Interviewer: The target is a type II toxin-antitoxin system VapC family toxin from the DPANN group, with this sequence: MAIKCLDTYVLWEYVTGNEKYKNYFEKDFIIPELTLAEFYGVLLREFNEKTALYWVEQFQSYSESCSLHIFLSAIQFKQKYSKQNISFFDAIGYMFAQEQGIPFVTGDKEFRDLPGVEFVPK

The starting nanobody is: QVKLEESGGGLVQAGGSLRLSCAASGRTDEIDLMGWFRQTPGKERELVAAIQLEDGSTHYADSVKGRFTISRDNAKSTVYLQMNSLKPEDTAVYYCAAKDPDVMRIYWGPGTQVTVSS

Designer: None of these binders has been made or tested, so all structures and binding effects are predictions.

Interviewer: Numbering each chain sequentially, the first variant has lysine in place of Leu33 in the binder's CDR1 and methionine in place of Gln52 in CDR2. Leu33 rests against the target's Asn18, which Gln52 only grazes. Does association become less stable?

Designer: Yes, it is predicted to become less stable, so the starting design remains the incumbent. The variant has no reliable modelled placement, which leaves the cause open.

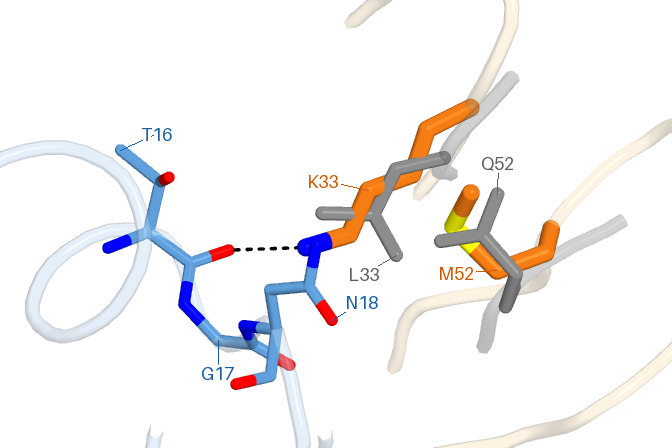
Lysine in place of Leu33 and methionine in place of Gln52, with old side chains gray, new ones orange and the target's Thr16, Gly17 and Asn18 blue. Here and below, any dashes link polar atoms that lie close in one sampled model; only those that persist from model to model count as bonds in the text.

Interviewer: In CDR3, take histidine in place of Lys99 and threonine in place of Arg105. Lys99 forms a salt bridge with the target's Glu13 and a hydrogen bond to its Thr16; Arg105 lies against its Glu46. Is binding up, down or flat?

Designer: Sharply down in the prediction, with no dependable pose. Both substitutions shorten a side chain and remove positive charge beside a target glutamate, so either could contribute.

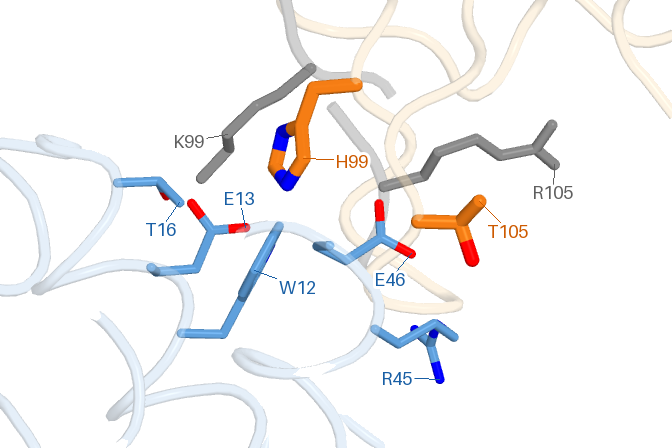
Histidine in place of Lys99 and threonine in place of Arg105, with the target's Glu13, Thr16 and Glu46.

Interviewer: How do valine in place of Ala50 and glutamate in place of Asp102 look? Ala50, in CDR2, sits against the target's Gly17, while Asp102, in CDR3, brushes its Lys122.

Designer: Very poor; predicted binding deteriorates greatly, and the placement is uncertain. A branched valine may crowd the target's backbone where alanine fits, though the glutamate cannot be cleared.

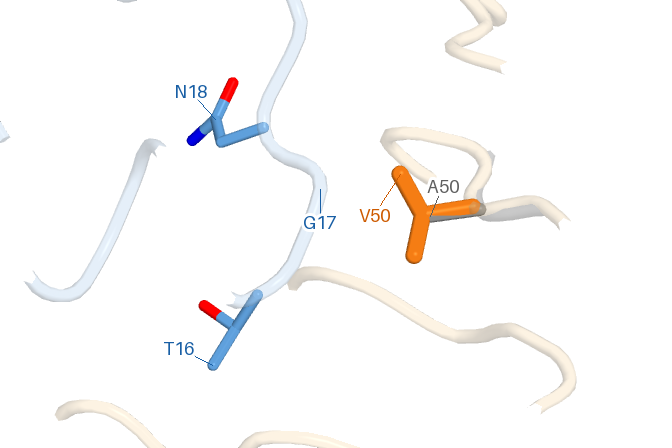
Valine in place of Ala50, laid onto the incumbent's pose near the target's Thr16, Gly17 and Asn18.

Interviewer: Next come tyrosine in place of His59 and phenylalanine in place of Ile106. His59, in CDR2, touches the target's Gly17 and hydrogen-bonds to its Glu19. Ile106, in CDR3, nestles against the target's Trp12 and Phe47, its backbone bonding to Glu46. Does binding get worse or better?

Designer: Worse, most likely, and no trustworthy pose emerges. Both replacements are bulkier, so either might disturb a close fit.

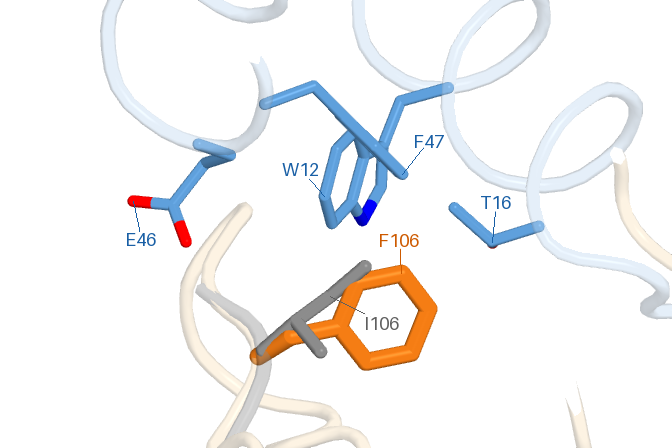
Phenylalanine in place of Ile106, with the target's Trp12, Glu46 and Phe47.

Interviewer: Suppose we have lysine in place of Leu33, beside the target's Asn18, and tyrosine in place of Met104. That CDR3 methionine sits among the target's Thr8, Tyr9, Trp12 and Val42, with a backbone hydrogen bond to its Arg45. Would this be a poorer binder?

Designer: No, a far better one by prediction, and it becomes the incumbent. Tyr104 keeps methionine's contacts and adds a hydrogen bond to the backbone of the target's Tyr9, while Lys33 bonds to the backbone of its Thr16. The binder's framework also engages: Glu44 meets the target's Thr51 and Tyr54, and the binder's own Arg45 meets the target's Phe47. Hydrogen bonds from the binder's Lys99 to the target's Thr16, and from Pro101 to the target's Tyr9, disappear. Tyrosine plausibly suits a partly aromatic pocket with a polar anchor, but the two substitutions share the credit.

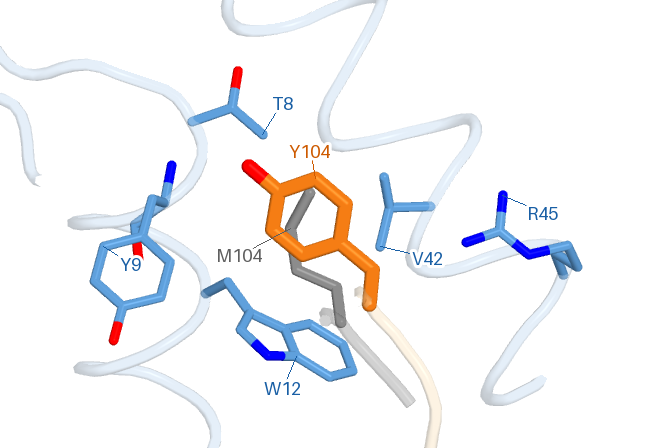
Tyrosine in place of Met104, with the target's Thr8, Tyr9, Trp12, Val42 and Arg45.

Interviewer: Now take tyrosine in place of Lys33, which bonds to the target's Thr16 backbone, and serine in place of Ile106, which contacts its Trp12 and Phe47. Where does that stand against the incumbent?

Designer: Far behind in predicted binding, without a settled pose. Serine is probably too small and polar for those aromatic rings, and tyrosine may not reproduce lysine's bond.

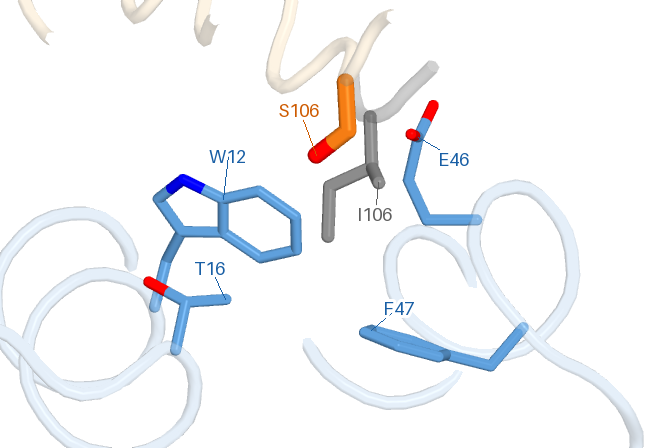
Serine in place of Ile106, with the target's Trp12, Glu46 and Phe47.

Interviewer: Consider valine in place of Lys99 and glutamine in place of Ile106. Lys99 now lies along the target's Trp12 and Thr16 and pairs with its Glu13; Ile106 still meets its Trp12 and Phe47. Is association less stable?

Designer: Yes, much less stable as modelled, and the arrangement is unresolved. Valine's side chain cannot bond to the glutamate, while glutamine brings an amide to a hydrophobic patch. Both look mismatched.

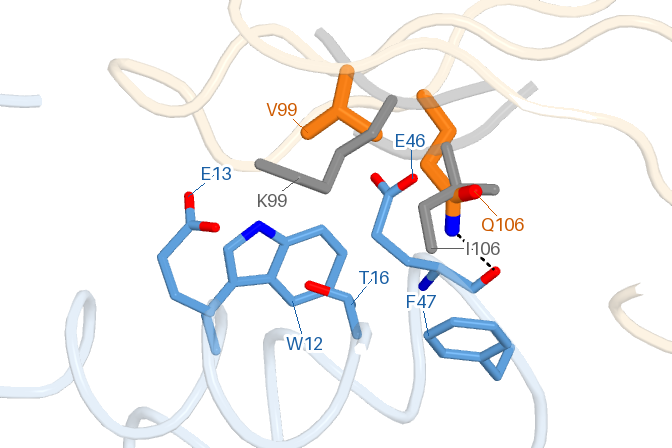
Valine in place of Lys99 and glutamine in place of Ile106, with the target's Trp12, Glu13 and Phe47.

Interviewer: At the same positions, with the same contacts at stake, take glutamine in place of Lys99 and leucine in place of Ile106. Up, down or flat?

Designer: Up, by prediction, making this the incumbent. Gln99 trades the salt bridge for hydrogen bonds to the target's Trp12, Glu13 and Thr16, and still leans on the tryptophan. Leu106 preserves isoleucine's contacts. The binder's Lys33 gains contact with the target's Thr16 and hydrogen bonds to that residue and the Gly17 backbone; it also pairs with the target's Glu13. An amide can both donate and accept hydrogen bonds, which may explain the richer network, although leucine could contribute to the gain.

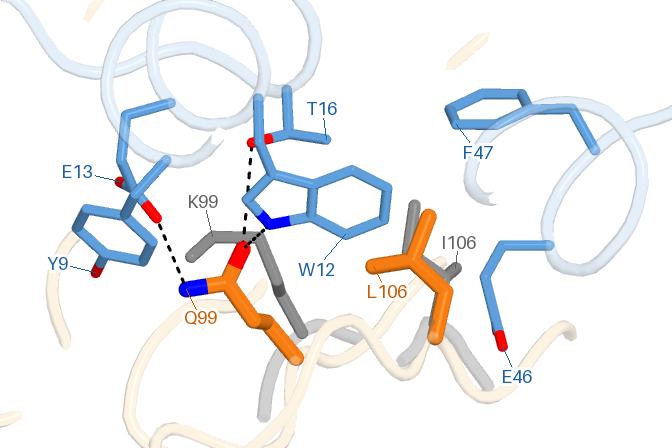
Glutamine in place of Lys99 and leucine in place of Ile106, with the target's Trp12, Glu13, Thr16 and Phe47.

Interviewer: How do glycine in place of Lys33 and glycine in place of Arg105 look? Lys33 holds the target's Glu13, Thr16 and Gly17, whereas Arg105 now only skims its Trp12 and Glu46.

Designer: Very poor; computed binding falls steeply, with no credible placement. Losing lysine's polar network is a likely cause, and glycine may also loosen CDR3.

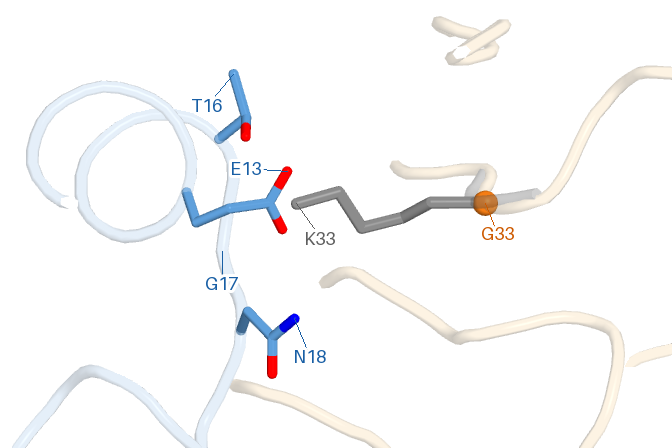
Glycine in place of Lys33, laid onto the incumbent's pose near the target's Glu13, Thr16 and Gly17.

Interviewer: What about arginine in place of Pro101 and lysine in place of Val103? Neither CDR3 residue keeps a lasting contact with the target. Worse or better?

Designer: Most likely neither, so the incumbent stays. The new side chains find no consistent partner in the model, suggesting that the added charge goes unused.

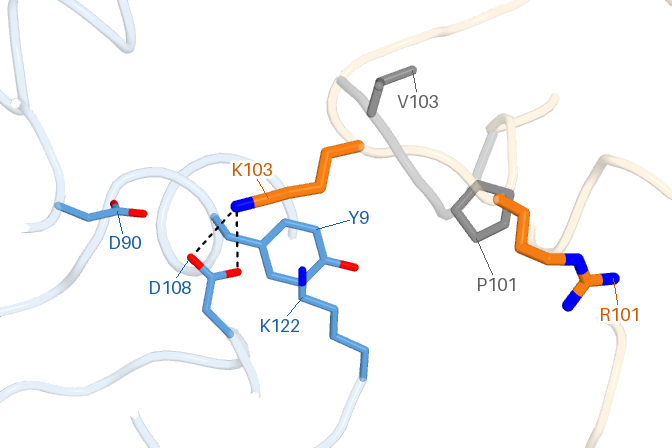
Arginine in place of Pro101 and lysine in place of Val103, with the target's Tyr9, Asp90, Asp108 and Lys122.

Interviewer: Suppose methionine in place of Gln52, which grazes the target's Gly17 and Asn18, accompanies lysine in place of the unengaged Val103. A poorer binder?

Designer: No, it is predicted to be about as good, and is not carried forward. Met52 stays at the fringe. Lys103 bonds to the target's Arg45, but through its own backbone, which requires no particular side chain.

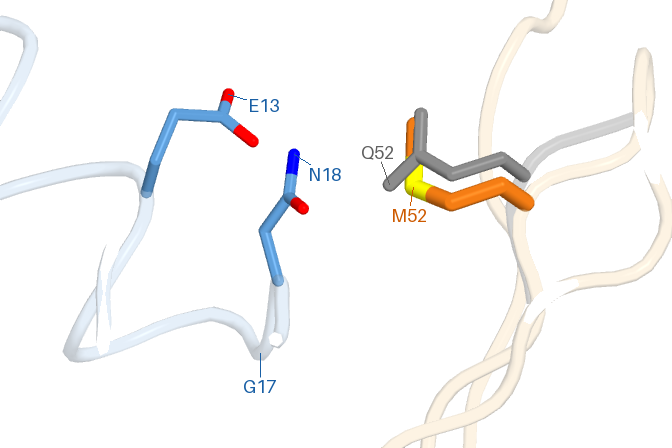
Methionine in place of Gln52, with the target's Glu13, Gly17 and Asn18.

Interviewer: Pair lysine in place of Val103 with serine in place of Asp55, in CDR2. Neither original residue engages the target consistently. Where does this variant stand?

Designer: Behind the incumbent, in the prediction. Lys103 again makes its backbone bond, and Ser55 finds no steady partner. The binder's Phe37, Leu47 and His59 lose touch with the target's Thr16, Gly17 and Asn18, respectively. Since Lys103 appears in two neutral variants, I suspect an indirect effect of the serine, though its own contacts explain nothing.

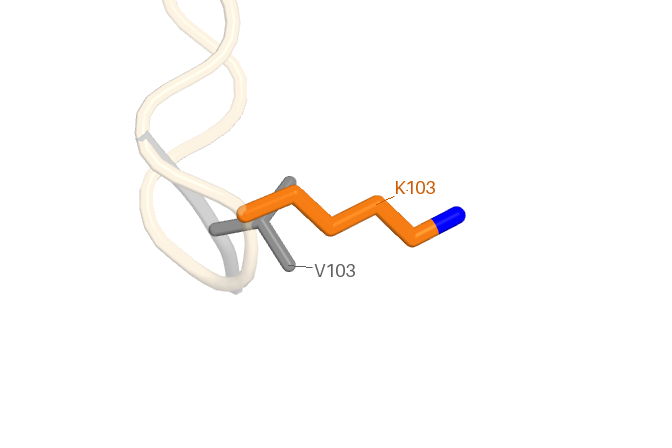
Lysine in place of Val103, with no target residue close enough to draw.

Interviewer: Take isoleucine in place of Glu30, a CDR1 residue without a regular partner, and lysine in place of Arg105, which skims the target's Trp12 and Glu46. Is association less stable?

Designer: No, predicted stability is about the same, and the incumbent holds. Ile30 stays unengaged, while Lys105 forms a salt bridge with the target's Glu46. Such a pair may barely repay the cost of displacing water.

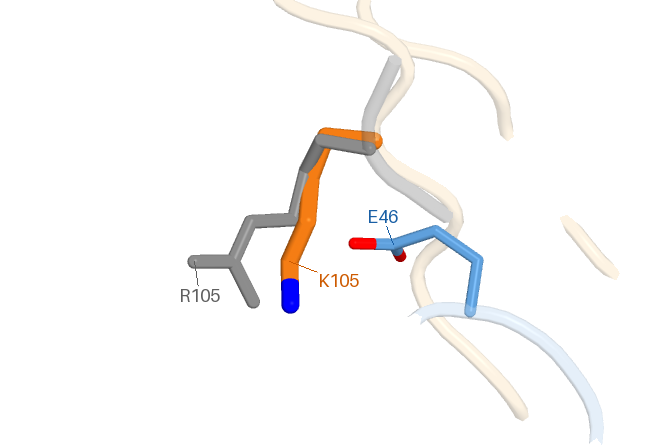
Lysine in place of Arg105, with the target's Glu46.

Interviewer: Next are phenylalanine in place of Tyr104, which fills the target's pocket and bonds to its Tyr9 backbone, and tyrosine in place of the lightly engaged Arg105. Up, down or flat?

Designer: Far down as computed, with the pose in doubt. Phenylalanine lacks the hydroxyl for that bond, but the neighboring tyrosine could also disrupt the loop.

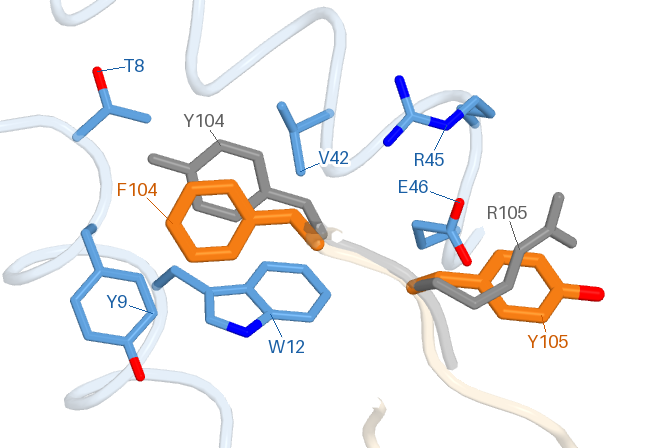
Phenylalanine in place of Tyr104 and tyrosine in place of Arg105, laid onto the incumbent's pose near the target's Tyr9, Trp12 and Glu46.

Interviewer: How do lysine in place of the unengaged Val103 and arginine in place of Tyr104, among the target's Thr8, Tyr9, Trp12 and Val42, look?

Designer: Very poor; expected binding drops heavily, and no convincing complex emerges. Lys103 is tolerated in other variants, so arginine is the likelier cause, putting positive charge into a largely hydrophobic pocket near the target's Arg45.

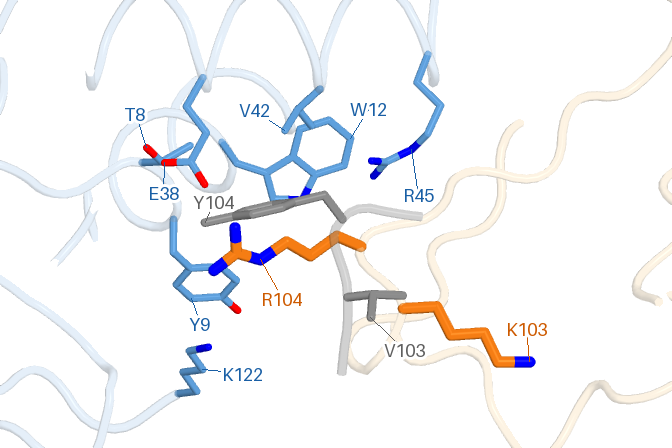
Lysine in place of Val103 and arginine in place of Tyr104, with the target's Tyr9, Trp12, Val42 and Arg45.

Interviewer: Now threonine in place of Lys33, the partner of the target's Glu13, Thr16 and Gly17, joins phenylalanine in place of the pocket-filling Tyr104. Worse or better?

Designer: Much worse, most likely, with no secure placement. Threonine lacks lysine's reach and charge. Both phenylalanine variants fare badly, hinting that the hydroxyl matters, but neither isolates it.

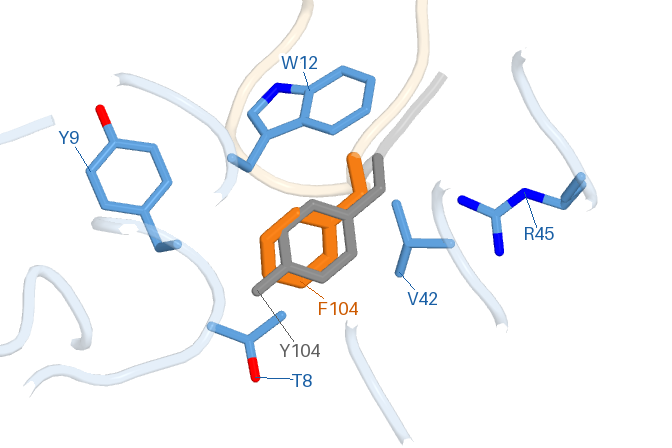
Phenylalanine in place of Tyr104, with the target's Thr8, Tyr9, Trp12 and Val42.

Interviewer: Suppose we have leucine in place of Ile31, which has no stable target contact in CDR1, and lysine in place of Arg105, at the edge of the target's Trp12 and Glu46. A poorer binder?

Designer: No, about as good in the model, so the incumbent remains. Leu31 is unengaged, and Lys105 merely brushes the same residues. Its salt bridge does not recur, suggesting that the pairing is dispensable.

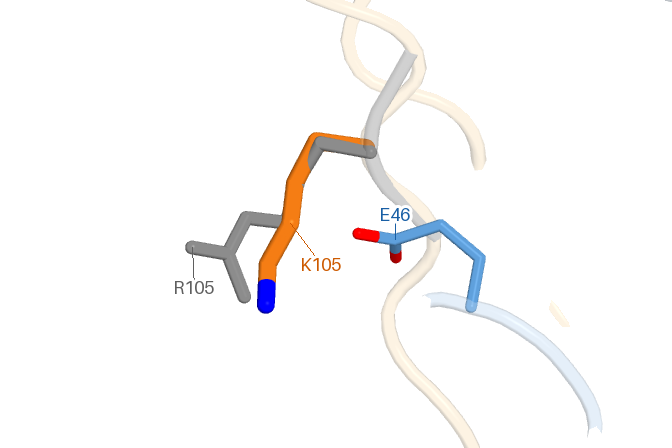
Lysine in place of Arg105, with the target's Glu46.

Interviewer: Where does a variant stand with aspartate in place of Tyr104, in the pocket by the target's Trp12, and glycine in place of Arg105, beside its Glu46?

Designer: Far behind the incumbent by prediction, and its position is unclear. Aspartate probably underfills the pocket and is costly to bury, while glycine may add unhelpful flexibility.

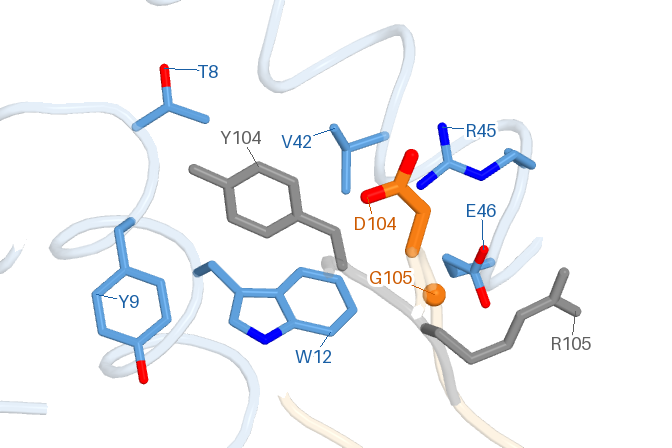
Aspartate in place of Tyr104 and glycine in place of Arg105, with the target's Tyr9, Trp12, Val42 and Glu46.

Interviewer: Take histidine in place of Lys33, which bonds to the target's Glu13, Thr16 and Gly17, and glutamate in place of the pocket's Tyr104. Is association less stable?

Designer: Yes, it is predicted to be far less stable, again without a reliable pose. Histidine is shorter than lysine and mostly uncharged, and glutamate brings charge to a greasy site. Either could account for it.

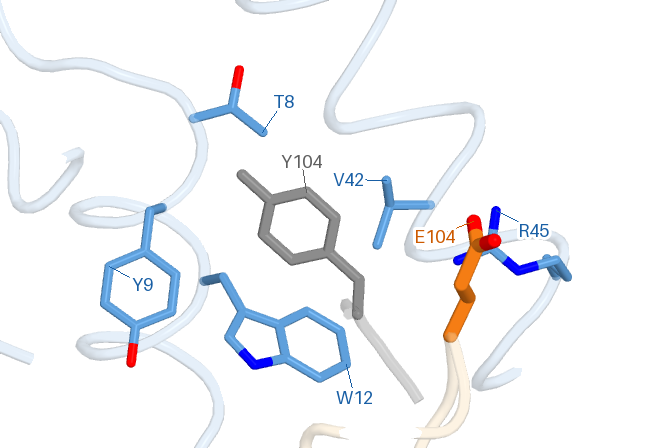
Glutamate in place of Tyr104, with the target's Thr8, Tyr9, Trp12, Val42 and Arg45.

Interviewer: Which design comes out best overall?

Designer: The incumbent carrying Lys33, Gln99, Tyr104 and Leu106. It has a confidently modelled interface and is predicted to bind far better than the start. Its sequence is: QVKLEESGGGLVQAGGSLRLSCAASGRTDEIDKMGWFRQTPGKERELVAAIQLEDGSTHYADSVKGRFTISRDNAKSTVYLQMNSLKPEDTAVYYCAAQDPDVYRLYWGPGTQVTVSS

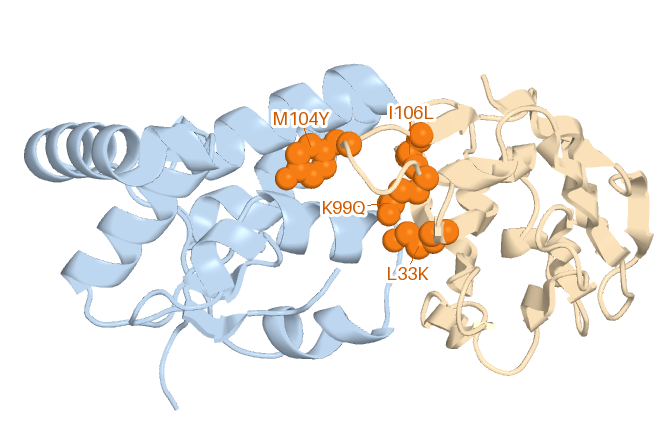
The whole final complex, with the target pale blue, the binder pale orange and side chains that differ from the start as orange spheres.

Interviewer: What does this target want from a binder?

Designer: The predictions favor a hydrophobic CDR3 anchor beside a polar network, although the paired substitutions make each preference an inference. At binder position 104 they favor tyrosine, filling the pocket of the target's Thr8, Tyr9, Trp12 and Val42 and bonding to its backbone. At 106 they favor leucine or isoleucine against the target's Trp12 and Phe47. Lysine at 33 and glutamine at 99 supply the long polar side chains that reach the target's Glu13 and Thr16.

Around that core, the binder's Ala50 and His59 meet the target's Gly17 loop, and its framework residues Phe37, Arg45 and Trp108 gather around the target's Phe47. Binder positions 30, 31, 52, 101 and 103 appear tolerant but offer no gain, and 105 accepts arginine or lysine.

The predictions argue against charge or phenylalanine at 104, polar or aromatic residues at 106, extra bulk at 50 or 59, and giving up long polar side chains at 33 and 99. They also favor leaving the binder's Asp55 alone, even though it has no steady contact with the target.